Engineer: The target is a STAS domain-containing protein from Chloroflexota: MIVAALAIHHSRRMNMDLVQTSQMQGNVPVTVFHIQDRINLSNYKLMEDAAKQAYENGTRDLVIDLSKTDSLTSIGIRALVAIYKLLGTDGGKHLKLAGVIPPMREMFNVAGITGFIEIYDTVDEAVASF

The starting antibody Fv, numbered sequentially along each chain, is: VH: QVQLQESGPGLVKPSETLSLTCTVSGFSVRDDIWHWVRQAPGKGLEWLGVIYDDGRPRYNTPFTSRLTISVDTSKNQFSLKLSSVTAADTAVYYCARELYFPFDHWGQGTLVTVSS VL: EIVLTQSPDFQSVTPKEKVTITCRASQSIFNYLHWYQQKPDQSPKLLIKHASQLHSGIPSRFSGSGSGTDFTLTINSLEAEDAATYYCQQNDLDWSTFGQGTKLEIK

Co-folded model of the target and the binder:
Amino acid sequence: MIVAALAIHHSRRMNMDLVQTSQMQGNVPVTVFHIQDRINLSNYKLMEDAAKQAYENGTRDLVIDLSKTDSLTSIGIRALVAIYKLLGTDGGKHLKLAGVIPPMREMFNVAGITGFIEIYDTVDEAVASF
Amino acid sequence: QVQLQESGPGLVKPSETLSLTCTVSGFSVRDDIWHWVRQAPGKGLEWLGVIYDDGRPRYNTPFTSRLTISVDTSKNQFSLKLSSVTAADTAVYYCARELYFPFDHWGQGTLVTVSS
Amino acid sequence: EIVLTQSPDFQSVTPKEKVTITCRASQSIFNYLHWYQQKPDQSPKLLIKHASQLHSGIPSRFSGSGSGTDFTLTINSLEAEDAATYYCQQNDLDWSTFGQGTKLEIK
């Protein structure tokens, strides 16, 4: 079936490419996830699992760069909230977003994200804010 | 416009299974997140459980052994089954839609009485 | 389990007055606190989402505030039709709970 073949092919590509990780030094060490595609039912776990792995490896401050993400479904919003809860707020906010395009900012506002997760225009600004 | 309507028997005998259906119109049951909530007479609201848009259910702790929530996409419905009922399960049962976390649409509610 | 405690349980109110209802969470729930109105023999109706966002079609006399653990619903000029029971609710990724309710009656 075309649907099954597309789902398998899509999953492989997303698993290989979705989260590109870098390390930056601001006022504190910051892990940066550069998300390479939209976030939906087929790939949201890749982002969650990357955050869990980074946390287990010592990450405490995380920026998620959404500058290449043109859409994020409700499951993706739930993944962002799960990552926020994973990192906690002891000593301040530890999850910040960067590069969110205007349609997604509007969606984040409606979904309540902007009420507790900080959003910056650029990764550099987000890293500096820690 | 989204409309939710609960249906099912209003009277259930103790030890039997309470079975309710929520019929959804205006939206596809497959694309959203659906909850069951109940309210015993004169009491507050009690969350029972949810079925997510990925098809996975989650049940409030007291109900994990007795509650099943399921979806029938062909009928655009989702359902609740609560086994081994007692008089303590007498309540008005509501179905509800979650949109970005709050419940923005509720059914009318249906009273289920558990009595011999 | 997150416990939501509302105050007061009951309030007798006069039209045109300002009414304040509080909800306290047993642990931080960010801004994921929602307010519902329930009139007798009716289903709950969403008023305020994410602590402070007015739901579509709800009169502007209703407002919400707070974050973390302490939240407030305000009715700035009470109308007779606002006599109802009010519930706060938290709903996060895995779990939902409701406050015990606050009943408002008209004097």
């Amino acid at each position: 079936m075309i649907v099954a073949a597309l789902a398998i092919h899509h999953s492989r590509r997303m698993n290989m490419d979705l989260v590109q990780t870098s390390q930056m030094q601001g006022n504190v060490p910051v892990t940066v996830f550069h998300i390479q595609d939209r976030i939906n039912l087929s790939n949201y776990k890749l982002m969650e699992d990357a955050a869990k792995q980074a946390y287990e490896n010592g990450t405490r401050d995380l920026v998620i760069d959404l500058s290449k993400t043109d859409s994020l479904t409700s499951i993706g919003i739930r993944a962002l909230v799960a990552i926020y809860k994973l990192l906690g707020t002891d000593g301040g906010k530890h999850l910040k977003l960067a590069g969110v395009i205007p349609p997604m900012r509007e969606m984040f506002n409606v979904a309540g994200i902007t009420g507790f997760i900080e959003i910056y225009d650029t990764v550099d600004e987000a890293v500096a804010s820690f | 416009q989204v409309q939710l309507q609960e249906s099912g028997p209003g009277l259930v005998k103790p030890s039997e299974t309470l079975s309710l259906t929520c019929t959804v119109s205006g939206f596809s049951v497959r694309d959203d997140i659906w909850h069951w909530v109940r309210q015993a007479p004169g009491k507050g609201l009690e969350w029972l459980g949810v079925i997510y848009d990925d098809g996975r259910p989650r049940y409030n702790t007291p109900f994990t052994s007795r509650l099943t929530i399921s979806v029938d996409t062909s009928k655009n419905q989702f359902s609740l089954k609560l086994s081994s009922v007692t008089a303590a399960d007498t309540a008005v049962y509501y179905c509800a839609r979650e949109l970005y976390f709050p419940f923005d649409h509720w059914g009318q509610g249906t009273l289920v009485t558990v009595s011999s | 389990e997150i416990v939501l405690t509302q105050s007061p349980d009951f309030q007798s109110v006069t039209p045109k007055e300002k009414v304040t209802i509080t909800c306290r969470a047993s642990q931080s729930i960010f801004n994921y606190l929602h307010w519902y109105q329930q009139k007798p023999d009716q289903s709950p109706k969403l008023l305020i989402k994410h602590a402070s966002q007015l739901h579509s079609g709800i009169p502007s006399r209703f407002s919400g505030s707070g974050s973390g653990t302490d939240f407030t619903l305000t009715i700035n000029s009470l109308e007779a039709e606002d006599a109802a029971t009010y519930y706060c609710q938290q709903n996060d990724l895995d779990w939902s709970t409701f406050g015990q309710g606050t009943k408002l009656e008209i004097k």

Analyst: Every structure and binding effect here is a computational prediction, not a measurement.

Engineer: What happens with VH Y100→L in CDR-H3 plus VL Y32→W in CDR-L1?

Analyst: The predicted effect is strongly negative, so the starting design remains the parent sequence. VH Y100 lies against the target's hydrophobic I77, M107, V110 and A111. VL Y32 touches target V81, G112 and F116 and hydrogen-bonds to the A111 backbone. Removing one ring while enlarging the other may spoil the fit, but the variant has no reliable binding pose to confirm that.

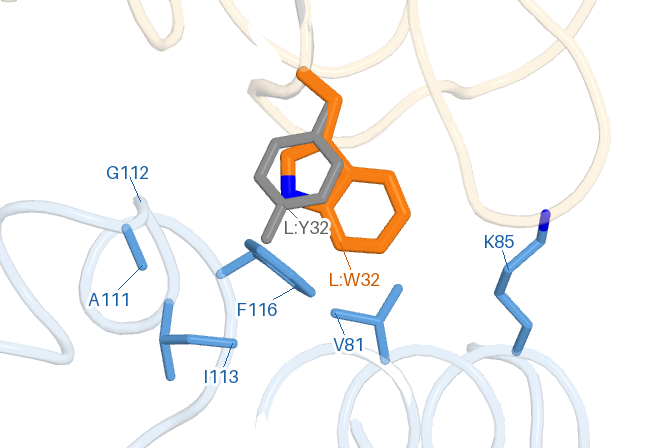
VL Y32→W is overlaid on the parent's pose near target V81, A111 and F116, with the old side chain gray, the new one orange and target residues blue. Dashes in these pictures mark polar contacts in a single prediction; some don't hold up in repeat predictions, and the text doesn't count them.

Engineer: And VH D53→I in CDR-H2 with VH Y100→F?

Analyst: This variant is expected to be a weaker binder. VH I53 rests on target L41, whereas the aspartate only grazed I75. VH F100 keeps most of the tyrosine's partners, exchanging target V110 for S74, and VL F30 loses target K85. These shifts don't reveal which mutation is responsible.

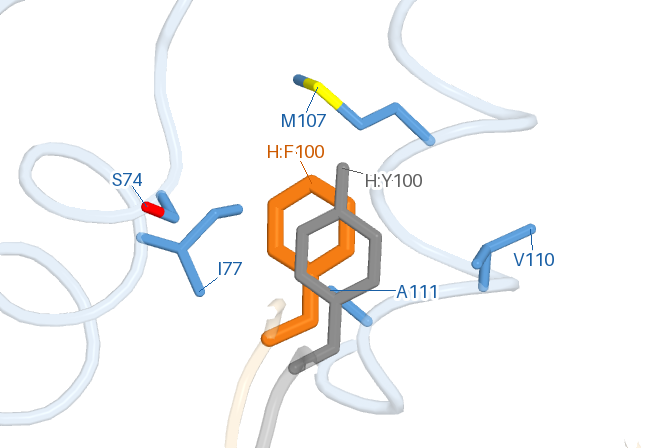
VH Y100→F is shown among target S74, I77, M107, V110 and A111.

Engineer: What about VH I33→V in CDR-H1 and VL L93→K in CDR-L3?

Analyst: A much weaker binder is expected. Both original residues touch target R78, and VL L93 also reaches V81 and A82. Lysine might be repelled by the target's R78 and K85, but the variant cannot be placed reliably, and the shorter valine could also contribute.

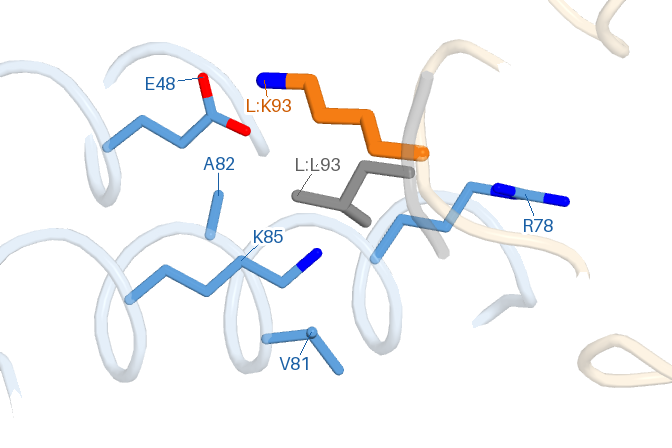
VL L93→K appears with target R78, V81, A82 and K85.

Engineer: How do VL F30→W in CDR-L1 and VL D92→A in CDR-L3 fare?

Analyst: Their predicted effect is positive, and this variant becomes the parent sequence. Tryptophan keeps target Y84 and F116 and trades K85 for V81, while alanine gives up a salt bridge to K85. Elsewhere, VH Y52 gains target I75 and VL L93 loses R78. The larger ring plausibly covers the hydrophobic patch better, though the pair shares the credit.

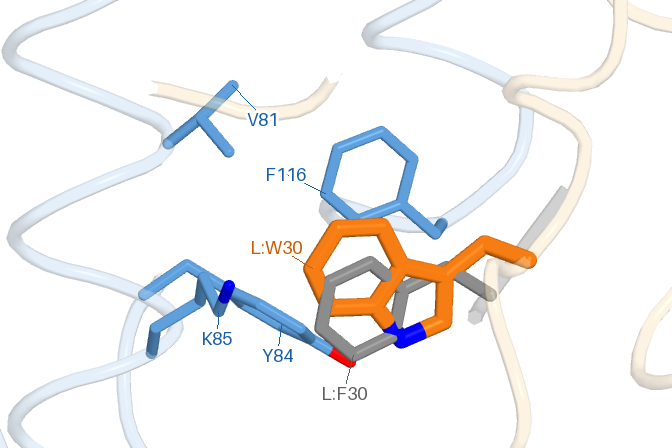
VL F30→W is drawn beside target V81, Y84, K85 and F116.

Engineer: What does VL W30→L do alone?

Analyst: It has a negative predicted effect, so tryptophan stays. Leucine still meets target Y84 and F116 but misses V81, and neighbouring VL Y32 loses target G112. This suggests that the site favors a broad ring over a smaller hydrophobic group.

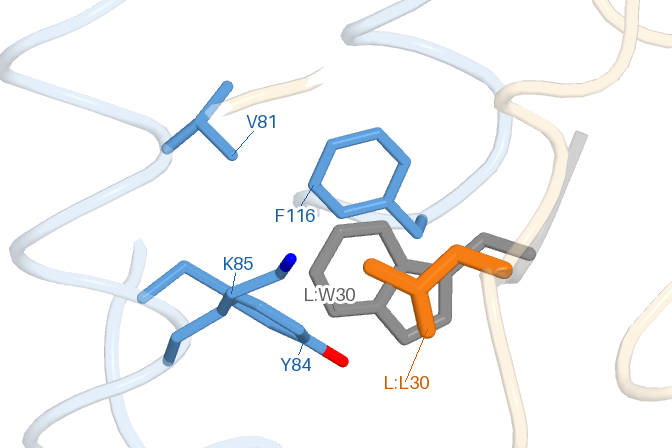
VL W30→L is shown against target V81, Y84 and F116.

Engineer: Suppose VL W30→L comes with VL A92→L?

Analyst: That too is expected to bind more weakly than the parent sequence. VL L92 picks up target V81 as VL L30 lets it go, but VH F101 also loses V81, and VL Y32 again loses G112. Although VH R56 no longer sits near the like-charged target K45, the added leucine apparently cannot make up for the missing tryptophan.

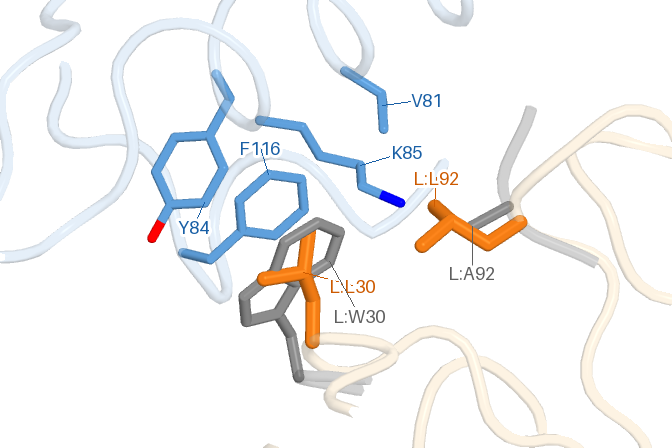
VL W30→L and A92→L appear with target V81, Y84, K85 and F116.

Engineer: What comes of VH D54→P in CDR-H2?

Analyst: A stronger binder is expected, and proline joins the parent sequence. The aspartate's hydrogen bond to target Y44 disappears, and proline makes no lasting contact, while VL W95 gains contact with target R78. Proline may stiffen the loop in a useful shape, but its own contacts don't explain the gain.

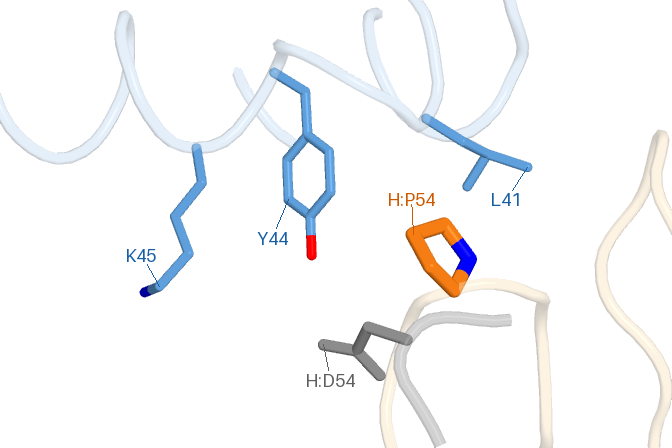
VH D54→P is drawn near target L41, Y44 and K45.

Engineer: And VL Q53→N in CDR-L2 with VL W95→P in CDR-L3?

Analyst: The predicted effect is neutral, so neither is kept. The shorter asparagine loses the hydrogen bond to the target's N109 backbone. Proline abandons target R78, and VL N91 loses its backbone hydrogen bond there. Possibly in compensation, VH I33 and Y52 settle against R78, and VH D53 hydrogen-bonds to target Y44.

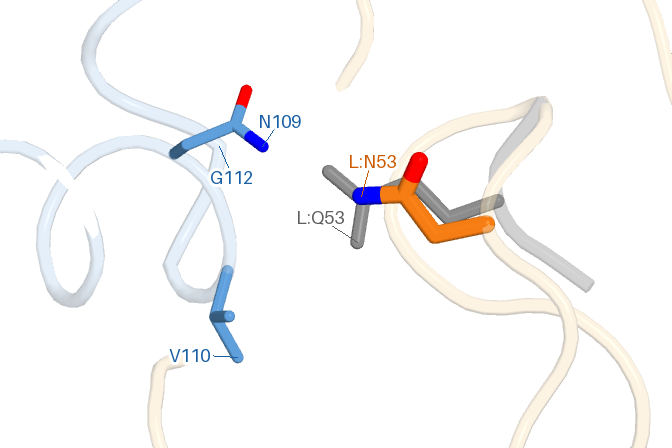
VL Q53→N is shown beside target N109, V110 and G112.

Engineer: How about VH D32→S in CDR-H1 with VH D53→A?

Analyst: Predicted binding is about the same, and the parent sequence stands. Neither residue at VH 32 engages the target steadily. Alanine sits against target L41, which the aspartate only brushed, without evident benefit.

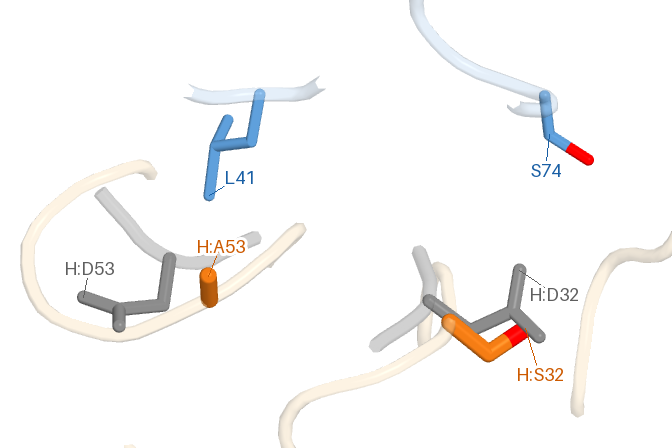
VH D53→A and D32→S appear with target L41 and S74.

Engineer: What if VH Y100→F is paired with VL Y32→L?

Analyst: This variant is expected to be a stronger binder and becomes the parent sequence. VH F100 preserves the contacts with target S74, I77, M107 and A111, including a backbone hydrogen bond to S74, so the hydroxyl looks dispensable. VL L32 retains target V81 and F116 but loses G112 and the hydrogen bond to A111, while VL H50 gains one to the target's V110 backbone.

Leucine may let the neighbouring loop settle better. Still, neither mutation is tested alone, and VH Y100→F also appears in an earlier, less favorable variant, so the credit stays with the pair.

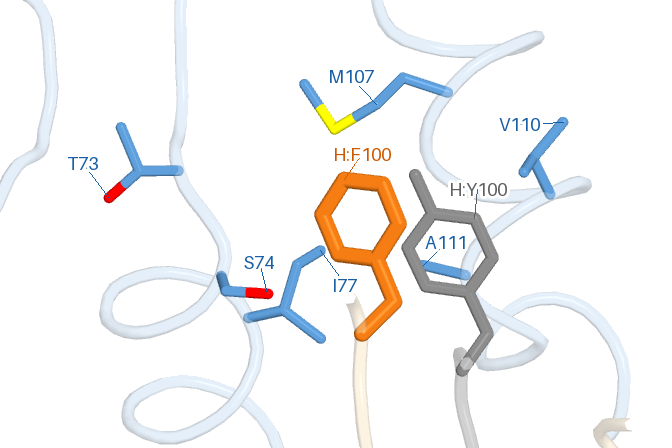
VH Y100→F is drawn with target T73, S74, I77, M107 and A111.

Engineer: What does VH R30→I in CDR-H1 do?

Analyst: It leaves predicted binding essentially unchanged and is not kept. Either side chain only skims target L41, probably too lightly for charge or shape to matter.

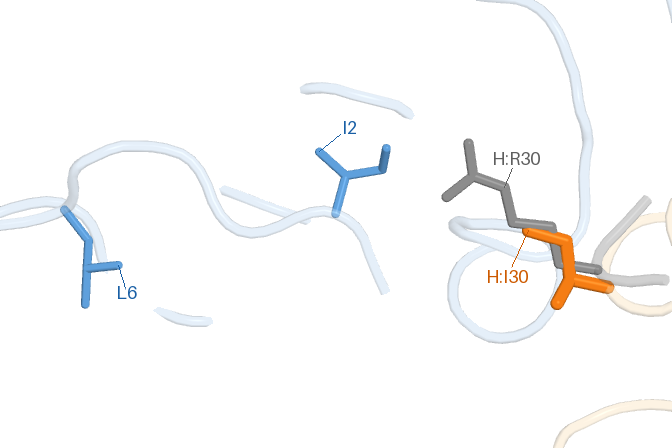
VH R30→I is shown with target I2 and L6.

Engineer: And VH F103→L in CDR-H3 with VL L93→D?

Analyst: Together they have a neutral predicted effect, and neither carries forward. VH 103 has no stable target contact either way. VL D93 stays against target K85 and adds a salt bridge, while VH I33 and Y52 gain target R78, with Y52 also reaching Y44. Losses may cancel this: VL W30 leaves target V81, and R78 loses both VL W95 and the backbone hydrogen bond from VL N91.

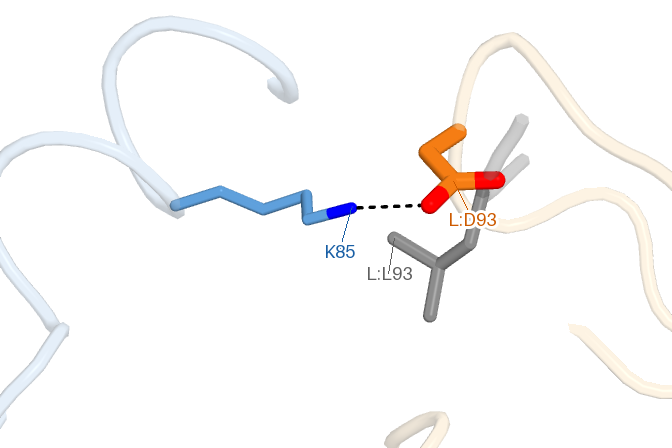
VL L93→D appears beside target K85.

Engineer: What about VH S28→I with VH R30→G, both in CDR-H1?

Analyst: No real change is predicted, so the parent sequence stays. VH 28 makes no persistent contact before or after, and glycine, like arginine, hardly meets target L41. This stretch seems peripheral.

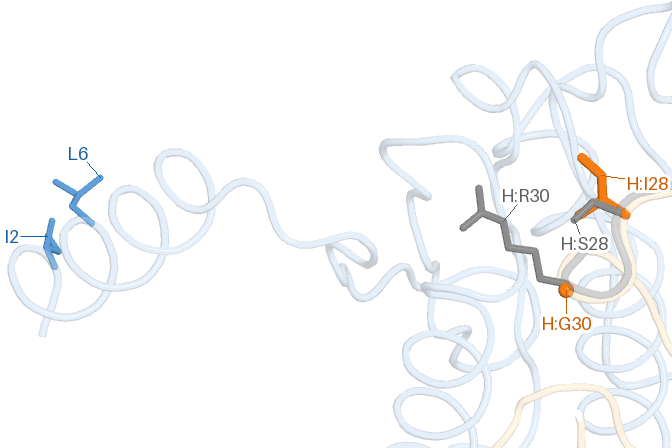
VH R30→G and S28→I are drawn with target I2 and L6.

Engineer: How do VH E98→K in CDR-H3 and VL N91→H in CDR-L3 turn out?

Analyst: The predicted effect is strongly negative, and both are dropped. In the parent sequence, target R78 forms a salt bridge with VH E98 and hydrogen bonds with VL N91. Lysine would put positive charge beside that arginine, and histidine might disturb the hydrogen bonding. Without a dependable pose or separate variants, both explanations remain inferences.

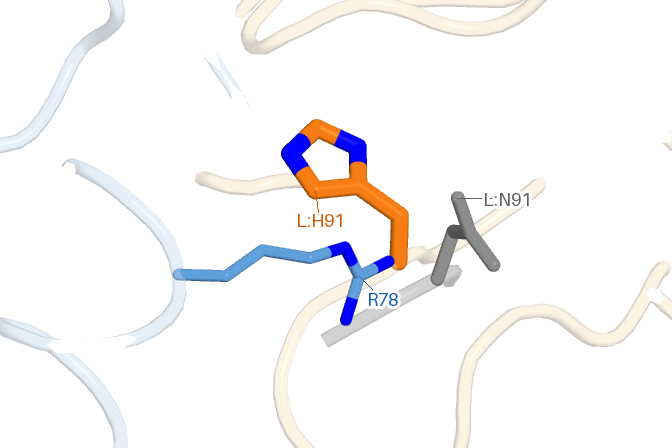
VL N91→H is overlaid on the parent's pose beside target R78.

Engineer: Which design is best overall?

Analyst: The one carrying VH D54→P and Y100→F with VL F30→W, Y32→L and D92→A. Its interface is modelled with confidence, and it is expected to be a much stronger binder than the starting design: VH: QVQLQESGPGLVKPSETLSLTCTVSGFSVRDDIWHWVRQAPGKGLEWLGVIYDPGRPRYNTPFTSRLTISVDTSKNQFSLKLSSVTAADTAVYYCARELFFPFDHWGQGTLVTVSS VL: EIVLTQSPDFQSVTPKEKVTITCRASQSIWNLLHWYQQKPDQSPKLLIKHASQLHSGIPSRFSGSGSGTDFTLTINSLEAEDAATYYCQQNALDWSTFGQGTKLEIK

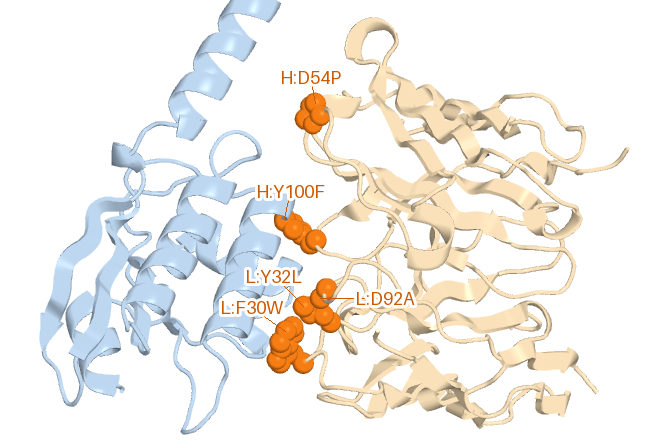
The whole final complex shows the target in pale blue and the binder in pale orange, with side chains that differ from the start as orange spheres.

Engineer: So what does this target want from a binder?

Analyst: The predictions favor hydrophobic cover over its helices and adjoining loop. That means aromatic rings at VH 100 and 101 around target I77, tryptophan at VL 30 over target V81, Y84 and F116, and leucine beside it at VL 32, at least alongside VH F100. They also favor polar partners for target R78, namely acidic VH E98 and VL N91, and proline at VH 54. VL N31, H50 and Q53 supply hydrogen bonds to the target backbone between N109 and G112, while VH 28, 30 and 32 appear tolerant.

The predictions argue against shrinking VL 30 to leucine. From paired mutations only, they also discourage placing lysine near target R78, or removing the VH 100 ring while enlarging VL 32.